# A Helical Minibinder for a Glaciimonas Tautomerase Family Protein

An arginine on a loop marks one edge of the site on this target, a tautomerase family protein from an unclassified Glaciimonas. Beside it lies a helical surface of valines and leucine, bordered by glutamates and lysines.

Target sequence: MPTYQVYTSHHCLTVPVKASVARAITRAHSEVTGADNFFAQVMFTEKAAEDYYLGGRPLQANHLFVHGVIRARSLELKKVLIEKLVSEIANAASLHQRYIWVYLSDLPPDMMVEFGHVLPQPGEEAAWANMLTVEDREYMHSTDYLGQDNP

Starting binder, 67 residues: SPPVLSSREVRLARRLFRELLRRGDDSEEGRRIQRRLIAALQANERGDPSAASILASAAEAYERRYG

Structure prediction before any mutation:
């Protein structure tokens, strides 16, 4: 249940490559955190050439900055998640890891609301799901096709 | 929950995980070893005593494949 923001340099990613990066992020997060049918929100924001600086000057190469907001996890799992995200995004974007910055912020789940509900602690997802309304479960199921429909 | 892996065991799990990423091994066995390393760290996070045996098994599989 994370949110990832992907900031790109000007014309860095095409629409098909954005889809591949979004799937890579979703898969990497699910694999490290262990939740089947994990929902990841991934949003892209392209910066105009005049709006993206590094070292005090305009970017000289295509760059991605990825910021993930996740439920609080152990430091060891977060370190594994960062390493996997960098690797999988690099492959999906055909971009060397040197051009990819990944920052993770975590929050206590009770500071997070998704689908209109305060989030469960890791491992409490089944009990949490049983407390949802039929309509909320139906909507969540309709958004869970990423892992099932995209081999 | 109190950790069930030592600091040395955690460092081993992370080192082997980084090495698997660098190798880029997309085979079923390579992916399985990676998943087991992650599973050991997940078990450690929740205080599951199986964490150490999962790690030992993953490290043995790593050595068989890449040693």
């Amino acid at each position: 249940m994370p949110t990832y923001q992907v900031y790109t340099s000007h014309h860095c990613l095409t629409v098909p490559v954005k889809a591949s990066v979004a799937r890579a992020i979703t898969r990497a997060h699910s694999e490290v955190t262990g939740a089947d049918n994990f929902f990841a929100q991934v949003m892209f924001t392209e910066k105009a050439a005049e709006d993206y600086y590094l070292g005090g000057r305009p970017l000289q190469a295509n760059h991605l900055f990825v910021h993930g907001v996740i439920r609080a996890r152990s430091l060891e799992l977060k370190k594994v998640l960062i390493e996997k995200l960098v690797s999988e995004i690099a492959n999906a974007a055909s971009l060397h890891q040197r051009y990819i910055w990944v920052y993770l912020s975590d929050l206590p789940p009770d500071m997070m609301v998704e689908f209109g509900h305060v989030l469960p602690q890791p491992g409490e997802e089944a009990a949490w799901a049983n407390m949802l309304t039929v309509e909320d479960r139906e909507y969540m199921h309709s958004t869970d096709y990423l892992g099932q429909d995209n081999p | 929950s109190p950790p069930v892996l030592s600091s040395r065991e955690v460092r081993l799990a992370r080192r082997l995980f980084r090495e698997l990423l660098r190798r880029g091994d997309d085979s079923e066995e390579g992916r399985r070893i990676q998943r087991r390393l992650i599973a050991a760290l997940q078990a450690n996070e929740r205080g599951d005593p199986s964490a150490a045996s999962i790690l030992a098994s993953a490290a043995e599989a790593y050595e068989r494949r890449y040693g």

All structures and outcomes described here are computed predictions rather than measurements, and real binding may differ.

The binder meets the site with two helices. Helix 1 lays Val10, Arg14, Phe17, Arg18 and Leu21 along the target helix that carries Glu76 to Lys84, while helix 2 contributes Gln34, Ile38, Gln42 and Glu45. Each variant is built from the best design so far, called the template, and compared with it.

## Helix 2 and the arginine loop

With Ile38Val and Glu45Ile in place, the target is predicted to be engaged far worse than by the template. In the template, Ile38 rests against target Val32. Binder Glu45 lies against target Leu77, forms a salt bridge with Arg73 and hydrogen bonds to the backbone of Ser74. Valine shortens the first side chain, and isoleucine cannot make the polar bonds of the second. No reliable bound arrangement emerges, and neither replacement is kept.

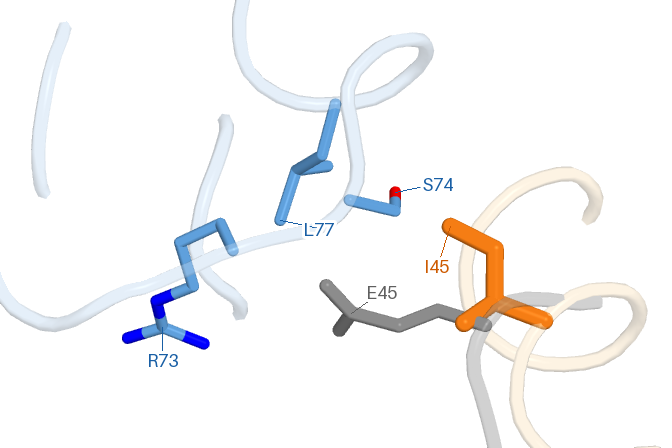
Glu45Ile beside target Arg73, Ser74 and Leu77, with the old side chain in gray, the new one in orange and target residues in blue. Throughout, dashed lines are the polar contacts of just the one model drawn; the discussion ignores those that don't recur across predictions.

With Gln34Asn, Ile38Leu and Glu45Lys, the predicted affinity falls steeply. The binder's position is uncertain, so the cause must be inferred. Lysine would bring a positive charge up to target Arg73, and asparagine may be too short to keep the hydrogen bond from binder Gln34 to target Lys84. The template is unchanged.

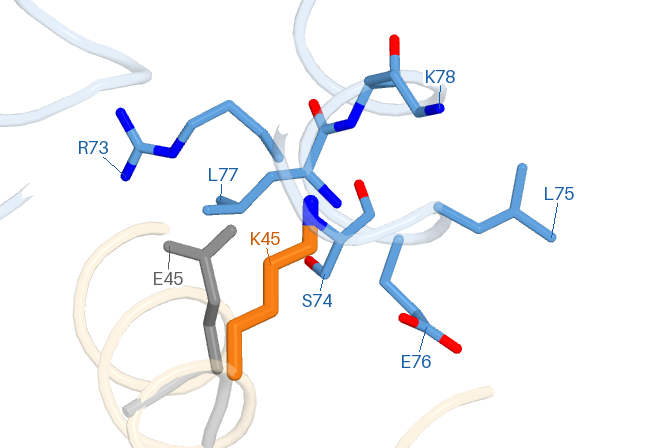
Glu45Lys, overlaid on the template's pose, near target Arg73, Ser74 and Leu77.

When Glu45Ile alone is included, the binder is expected to underperform the template by a wide margin, and it again lacks a dependable placement. This variant isolates position 45. Isoleucine offers nonpolar surface to target Leu77, but that apparently cannot compensate for the carboxylate's bonds to Arg73 and Ser74. The glutamate stays.

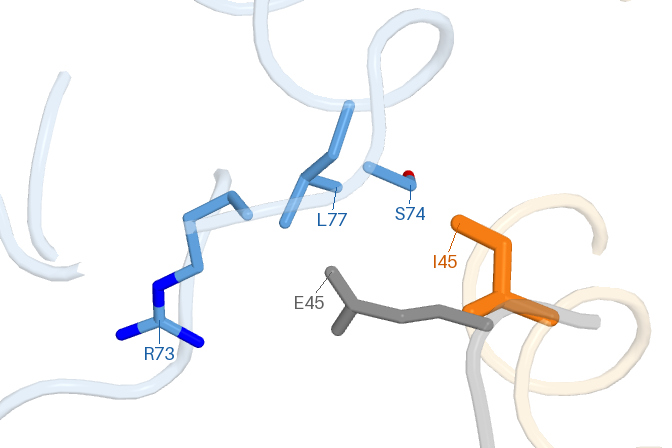
Glu45Ile alone, facing target Arg73, Ser74 and Leu77.

## The surface around target Val80

As for Val10Tyr, Phe17Asp and Arg18Tyr, the binder ends up with far weaker predicted binding. In the template, Val10 touches target Glu76, Phe17 covers target Val80 and Lys84, and Arg18 pairs with target Glu83. The variant cannot be placed with confidence and is discarded. Putting a charge against valine and removing a salt bridge are both plausible costs, though their effects cannot be separated.

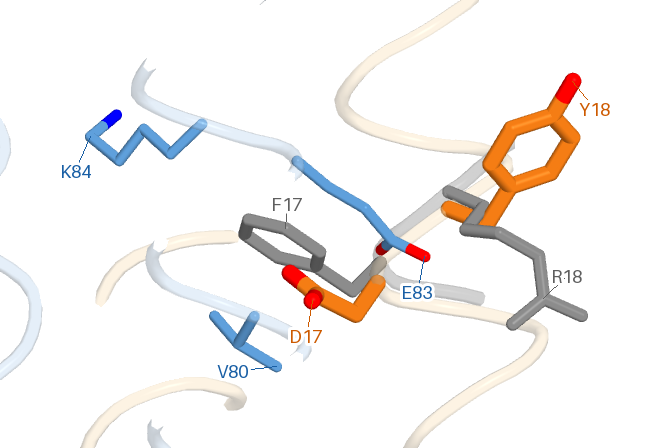
Phe17Asp and Arg18Tyr, overlaid on the template's pose, near target Val80, Glu83 and Lys84.

With Leu41Lys in place, modelled engagement is much poorer than the template's. Binder Leu41 only grazes target Glu76, Leu77 and Val80, yet this replacement leaves no well-defined complex. Although lysine might pair with the glutamate, its charge probably sits badly beside the nonpolar residues. Leucine is retained.

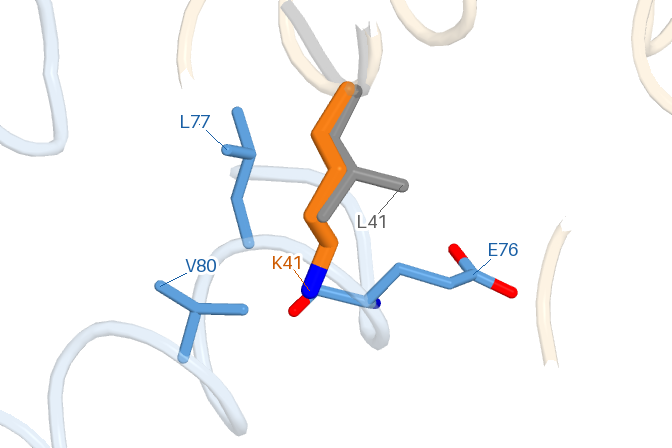
Leu41Lys, overlaid on the template's pose, near target Glu76, Leu77 and Val80.

With Ile38Phe, the computed affinity rises. Isoleucine reaches only target Val32, whereas the phenyl ring spans Glu31, Val32, Val80 and Lys84, bridging separate stretches of the target chain. Nearby, binder Leu41 settles against target Val80, and binder Gln42 against target Thr33. The broader side chain probably fills space that isoleucine leaves open. This variant becomes the template.

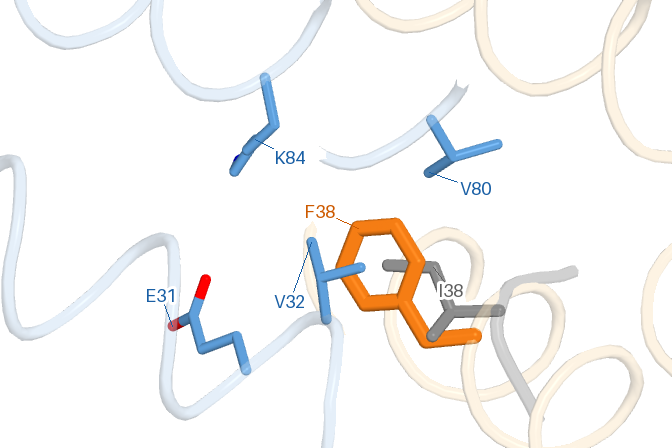
Ile38Phe among target Glu31, Val32, Val80 and Lys84.

When Gln34Glu and Leu41Phe are included, the binder is expected to outbind the template. At binder position 34, a hydrogen bond to target Lys84 becomes a salt bridge, although the new charge lies near the like charge of target Glu31. Binder Phe41 keeps the contact with target Val80. Elsewhere, binder Arg14 gains a salt bridge to target Glu76, while Gln42 and Glu45 add hydrogen bonds to the target's Glu31 backbone and Ser74, respectively. Either replacement could be responsible, and both are carried forward.

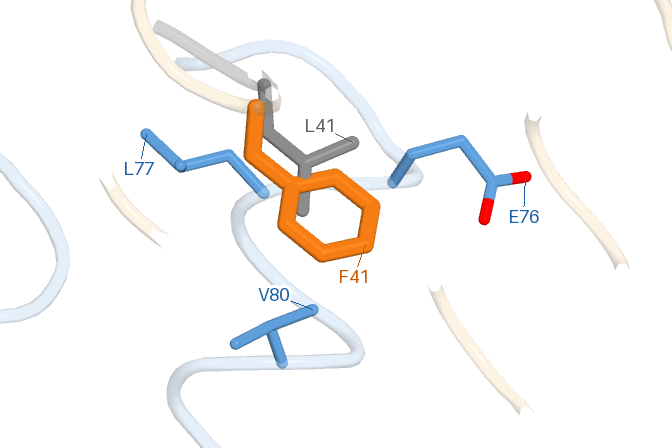
Leu41Phe beside target Glu76, Leu77 and Val80.

As for Leu21Tyr, Phe41Leu and Gln42Leu, predicted binding ends up far worse, with no trustworthy arrangement of the complex. Leucine at binder position 41 is tolerated in earlier templates, which directs suspicion toward the other replacements. Leu42 cannot reproduce glutamine's hydrogen bonds to the backbone of target Glu31 and Val32, and Tyr21 may crowd target Glu83. The template stands.

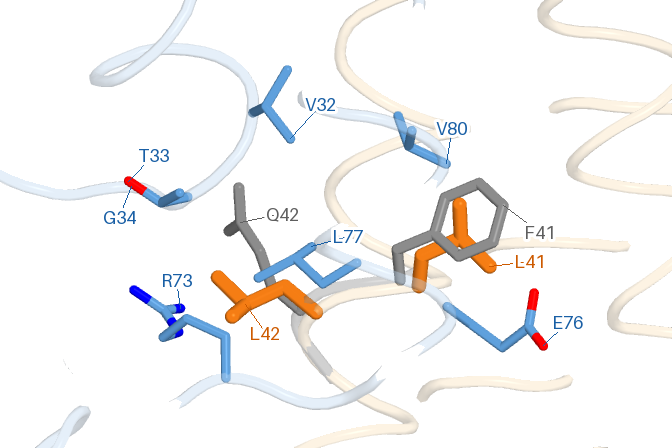
Gln42Leu and Phe41Leu, overlaid on the template's pose, near target Val32, Thr33, Leu77 and Val80.

## Target Glu83 and the arginine loop

With Phe17Trp, Arg36Glu and Glu45Asp in place, the target is predicted to be engaged better than by the template. Tryptophan preserves the ring contacts with target Val80, Glu83 and Lys84, and its indole NH adds a hydrogen bond to Glu83. The shorter Asp45 retains the bonds to target Arg73 and Ser74 and also meets Leu77. Binder Gln42 gains packing against target Val32, while binder Leu21 loses it against target Glu83. Binder position 36 has no persistent contact before or after, so contacts cannot explain any role it plays. All three replacements enter the template.

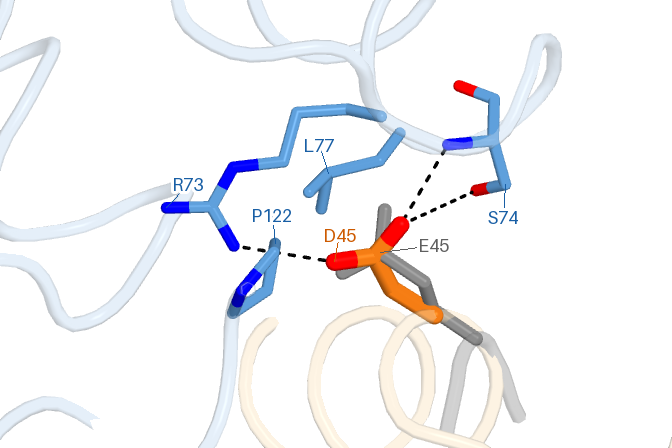
Glu45Asp beside target Arg73, Ser74, Leu77 and Pro122.

With Trp17Tyr, Leu21Asp and Asp45Glu, the modelled affinity falls sharply. Binder Tyr17 touches only target Lys84, giving up Val80 and the hydrogen bond to Glu83. Binder Glu45 holds the loop but loses target Leu77, and Gln42 no longer nestles against target Val32. A new hydrogen bond from binder Asp21 to target Ser87 apparently fails to repay these losses, and the variant is set aside.

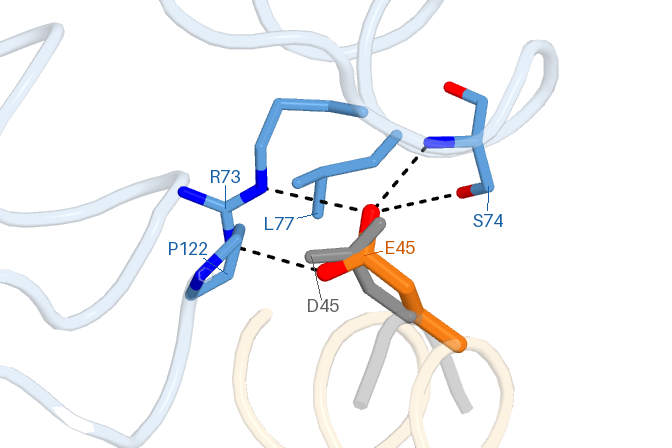
Asp45Glu beside target Arg73, Ser74, Leu77 and Pro122.

When Arg14Met is included, the binder is predicted to bind more tightly than the template. Arginine forms salt bridges with target Glu76 and Glu83, but also lies against the positively charged Lys79. Methionine gives up those bridges and fits against target Lys79 and Val80, while binder Leu21 regains contact with target Glu83. Exposed salt bridges often contribute little because water competes for the charges, so nonpolar packing without repulsion may be the better bargain. Met14 joins the template.

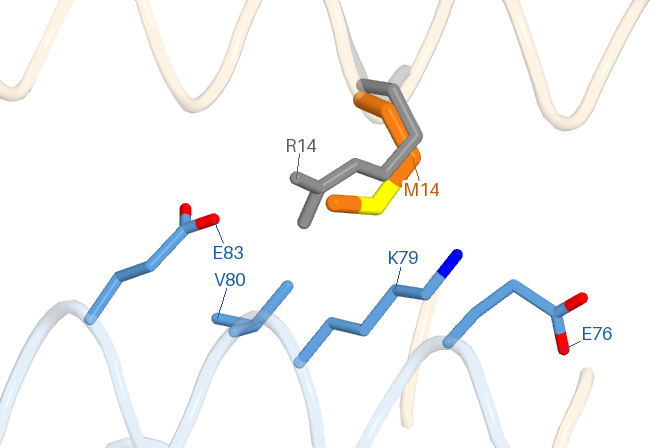
Arg14Met among target Glu76, Lys79, Val80 and Glu83.

As for Arg18Phe and Asp45Glu, the binder ends up with much weaker computed binding. Binder Phe18 still touches target Glu83 but cannot form arginine's salt bridge. Binder Glu45 again loses target Leu77, and Met14 parts from target Lys79. The bridge from position 18 may matter more than those from position 14, but the accompanying replacement leaves this unproven. Neither is adopted.

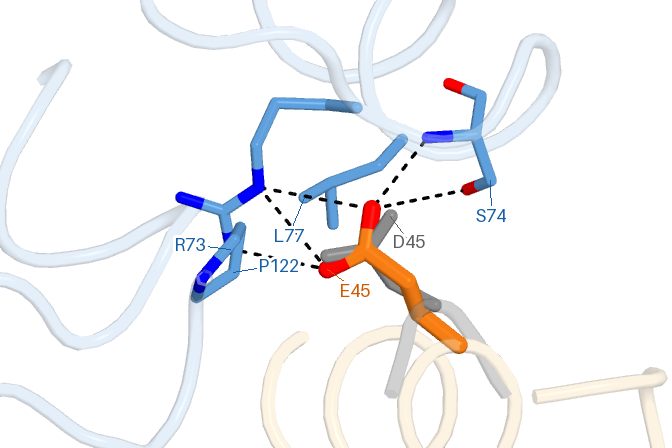
Asp45Glu with target Arg73, Ser74, Leu77 and Pro122 around it.

With Val10Arg and Trp17Lys in place, predicted engagement is far poorer than the template's. Both new side chains form salt bridges, Arg10 with target Glu76 and Lys17 with target Glu83. However, the lysine keeps only target Val80 from the surface that tryptophan covers, and binder Leu21 slips away from target Glu83. The added charge pairs seem a poor exchange for a broad ring, and the template is retained.

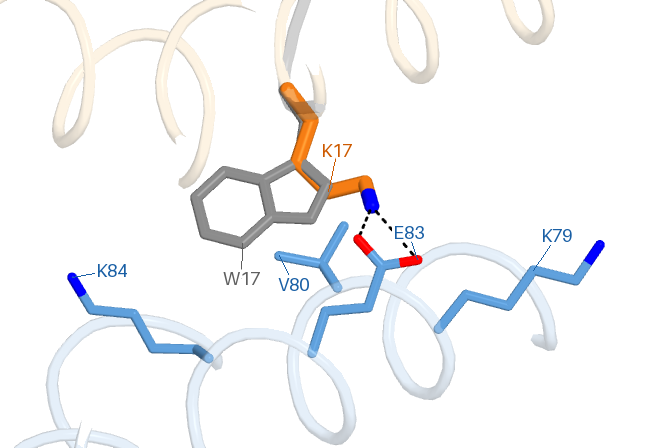
Trp17Lys beside target Lys79, Val80, Glu83 and Lys84.

## The contact face of helix 2

With Phe38Gln, Gln42Leu and Asp45Gln, the expected affinity drops greatly, and the binder has no credible placement. Each replacement removes something the template uses: the ring between target Val32 and Val80, the amide that bonds to the target backbone, and the charge that pairs with target Arg73. Their shares of the loss are unknown, and none is kept.

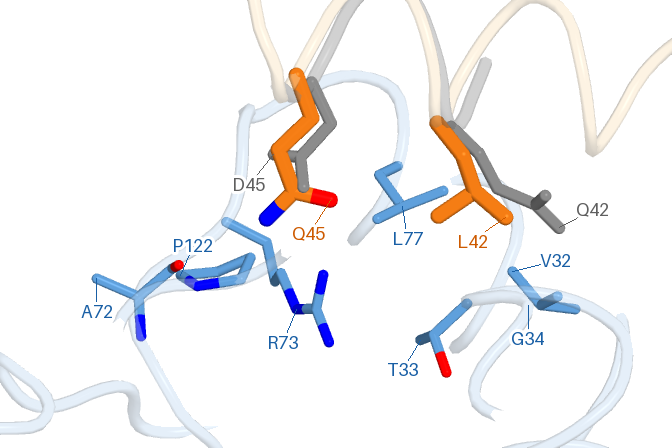
Asp45Gln and Gln42Leu, overlaid on the template's pose, near target Val32, Thr33, Arg73 and Leu77.

When Leu21Trp and Phe38His are included, the binder is predicted to fall far short of the template. Its bound position is too uncertain to reveal new contacts. Histidine is smaller and more polar than phenylalanine and may suit target Val32 and Val80 poorly, while tryptophan may be too bulky beside target Glu83. The template stays as it is.

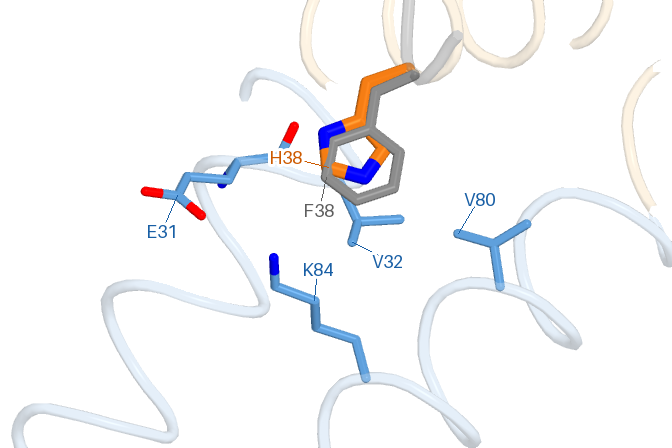
Phe38His among target Glu31, Val32, Val80 and Lys84.

As for Phe38Tyr, Phe41Trp and Asn44Lys, modelled binding ends up far weaker. Binder Lys44 forms a salt bridge with target Glu76, which asparagine scarcely reaches. However, Tyr38 loses target Lys84, and Trp41 loses target Glu76. Binder Trp17 also gives up its hydrogen bond to target Glu83, while Met14 and Gln42 lose packing against target Lys79 and Val32, respectively. Such scattered losses suggest that the larger rings disturb the seating of both helices. The variant is not adopted.

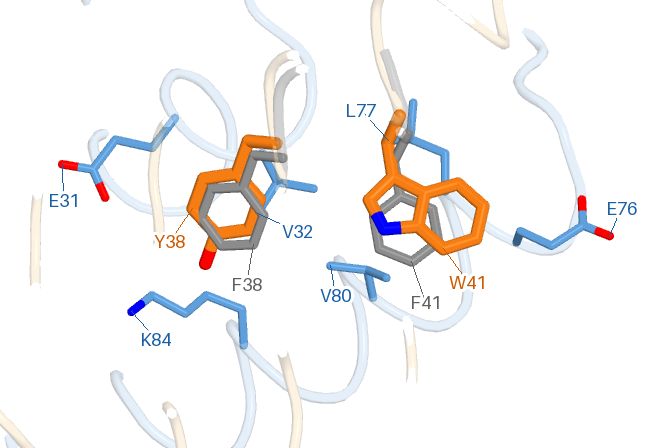
Phe38Tyr and Phe41Trp facing target Glu31, Val32, Glu76, Leu77, Val80 and Lys84.

## The interface as a whole

The best design carries Arg14Met, Phe17Trp, Gln34Glu, Arg36Glu, Ile38Phe, Leu41Phe and Glu45Asp. It is predicted to bind far better than the starting binder, and its interface is modelled with confidence.

Final sequence: SPPVLSSREVRLAMRLWRELLRRGDDSEEGRRIERELFAAFQANDRGDPSAASILASAAEAYERRYG

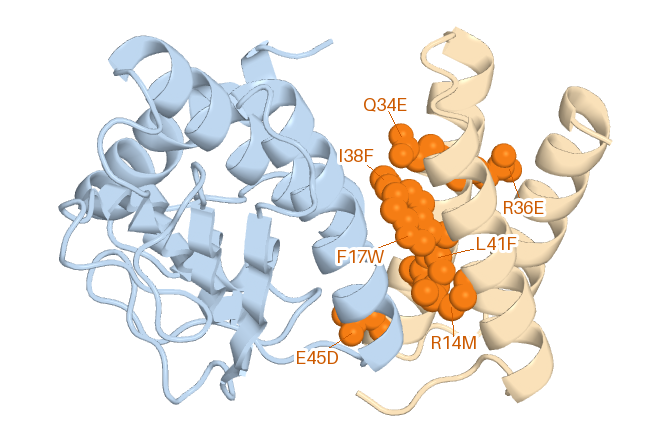
The final complex, with the target in pale blue, the binder in pale orange and side chains that differ from the start as orange spheres.

The predictions favor a binder that surrounds target Val80 with largely nonpolar side chains: methionine at 14, tryptophan at 17, and phenylalanine at 38 and 41. Of these, only Met14 and Phe38 show their benefit as single replacements. Around this core, the favored polar groups are a carboxylate at 45, probably best as aspartate, for target Arg73 and Ser74; glutamine at 42 for the backbone of target Glu31 and Val32; glutamate at 34 for target Lys84; and arginine at 18 for target Glu83.

The clearest things to avoid are trading the acid at 45 for a nonpolar side chain and placing lysine at 41. Combined replacements also argue, less directly, against a charge at 17, more polar groups at 38, leucine at 42, and new salt bridges that come at the expense of packing in the core.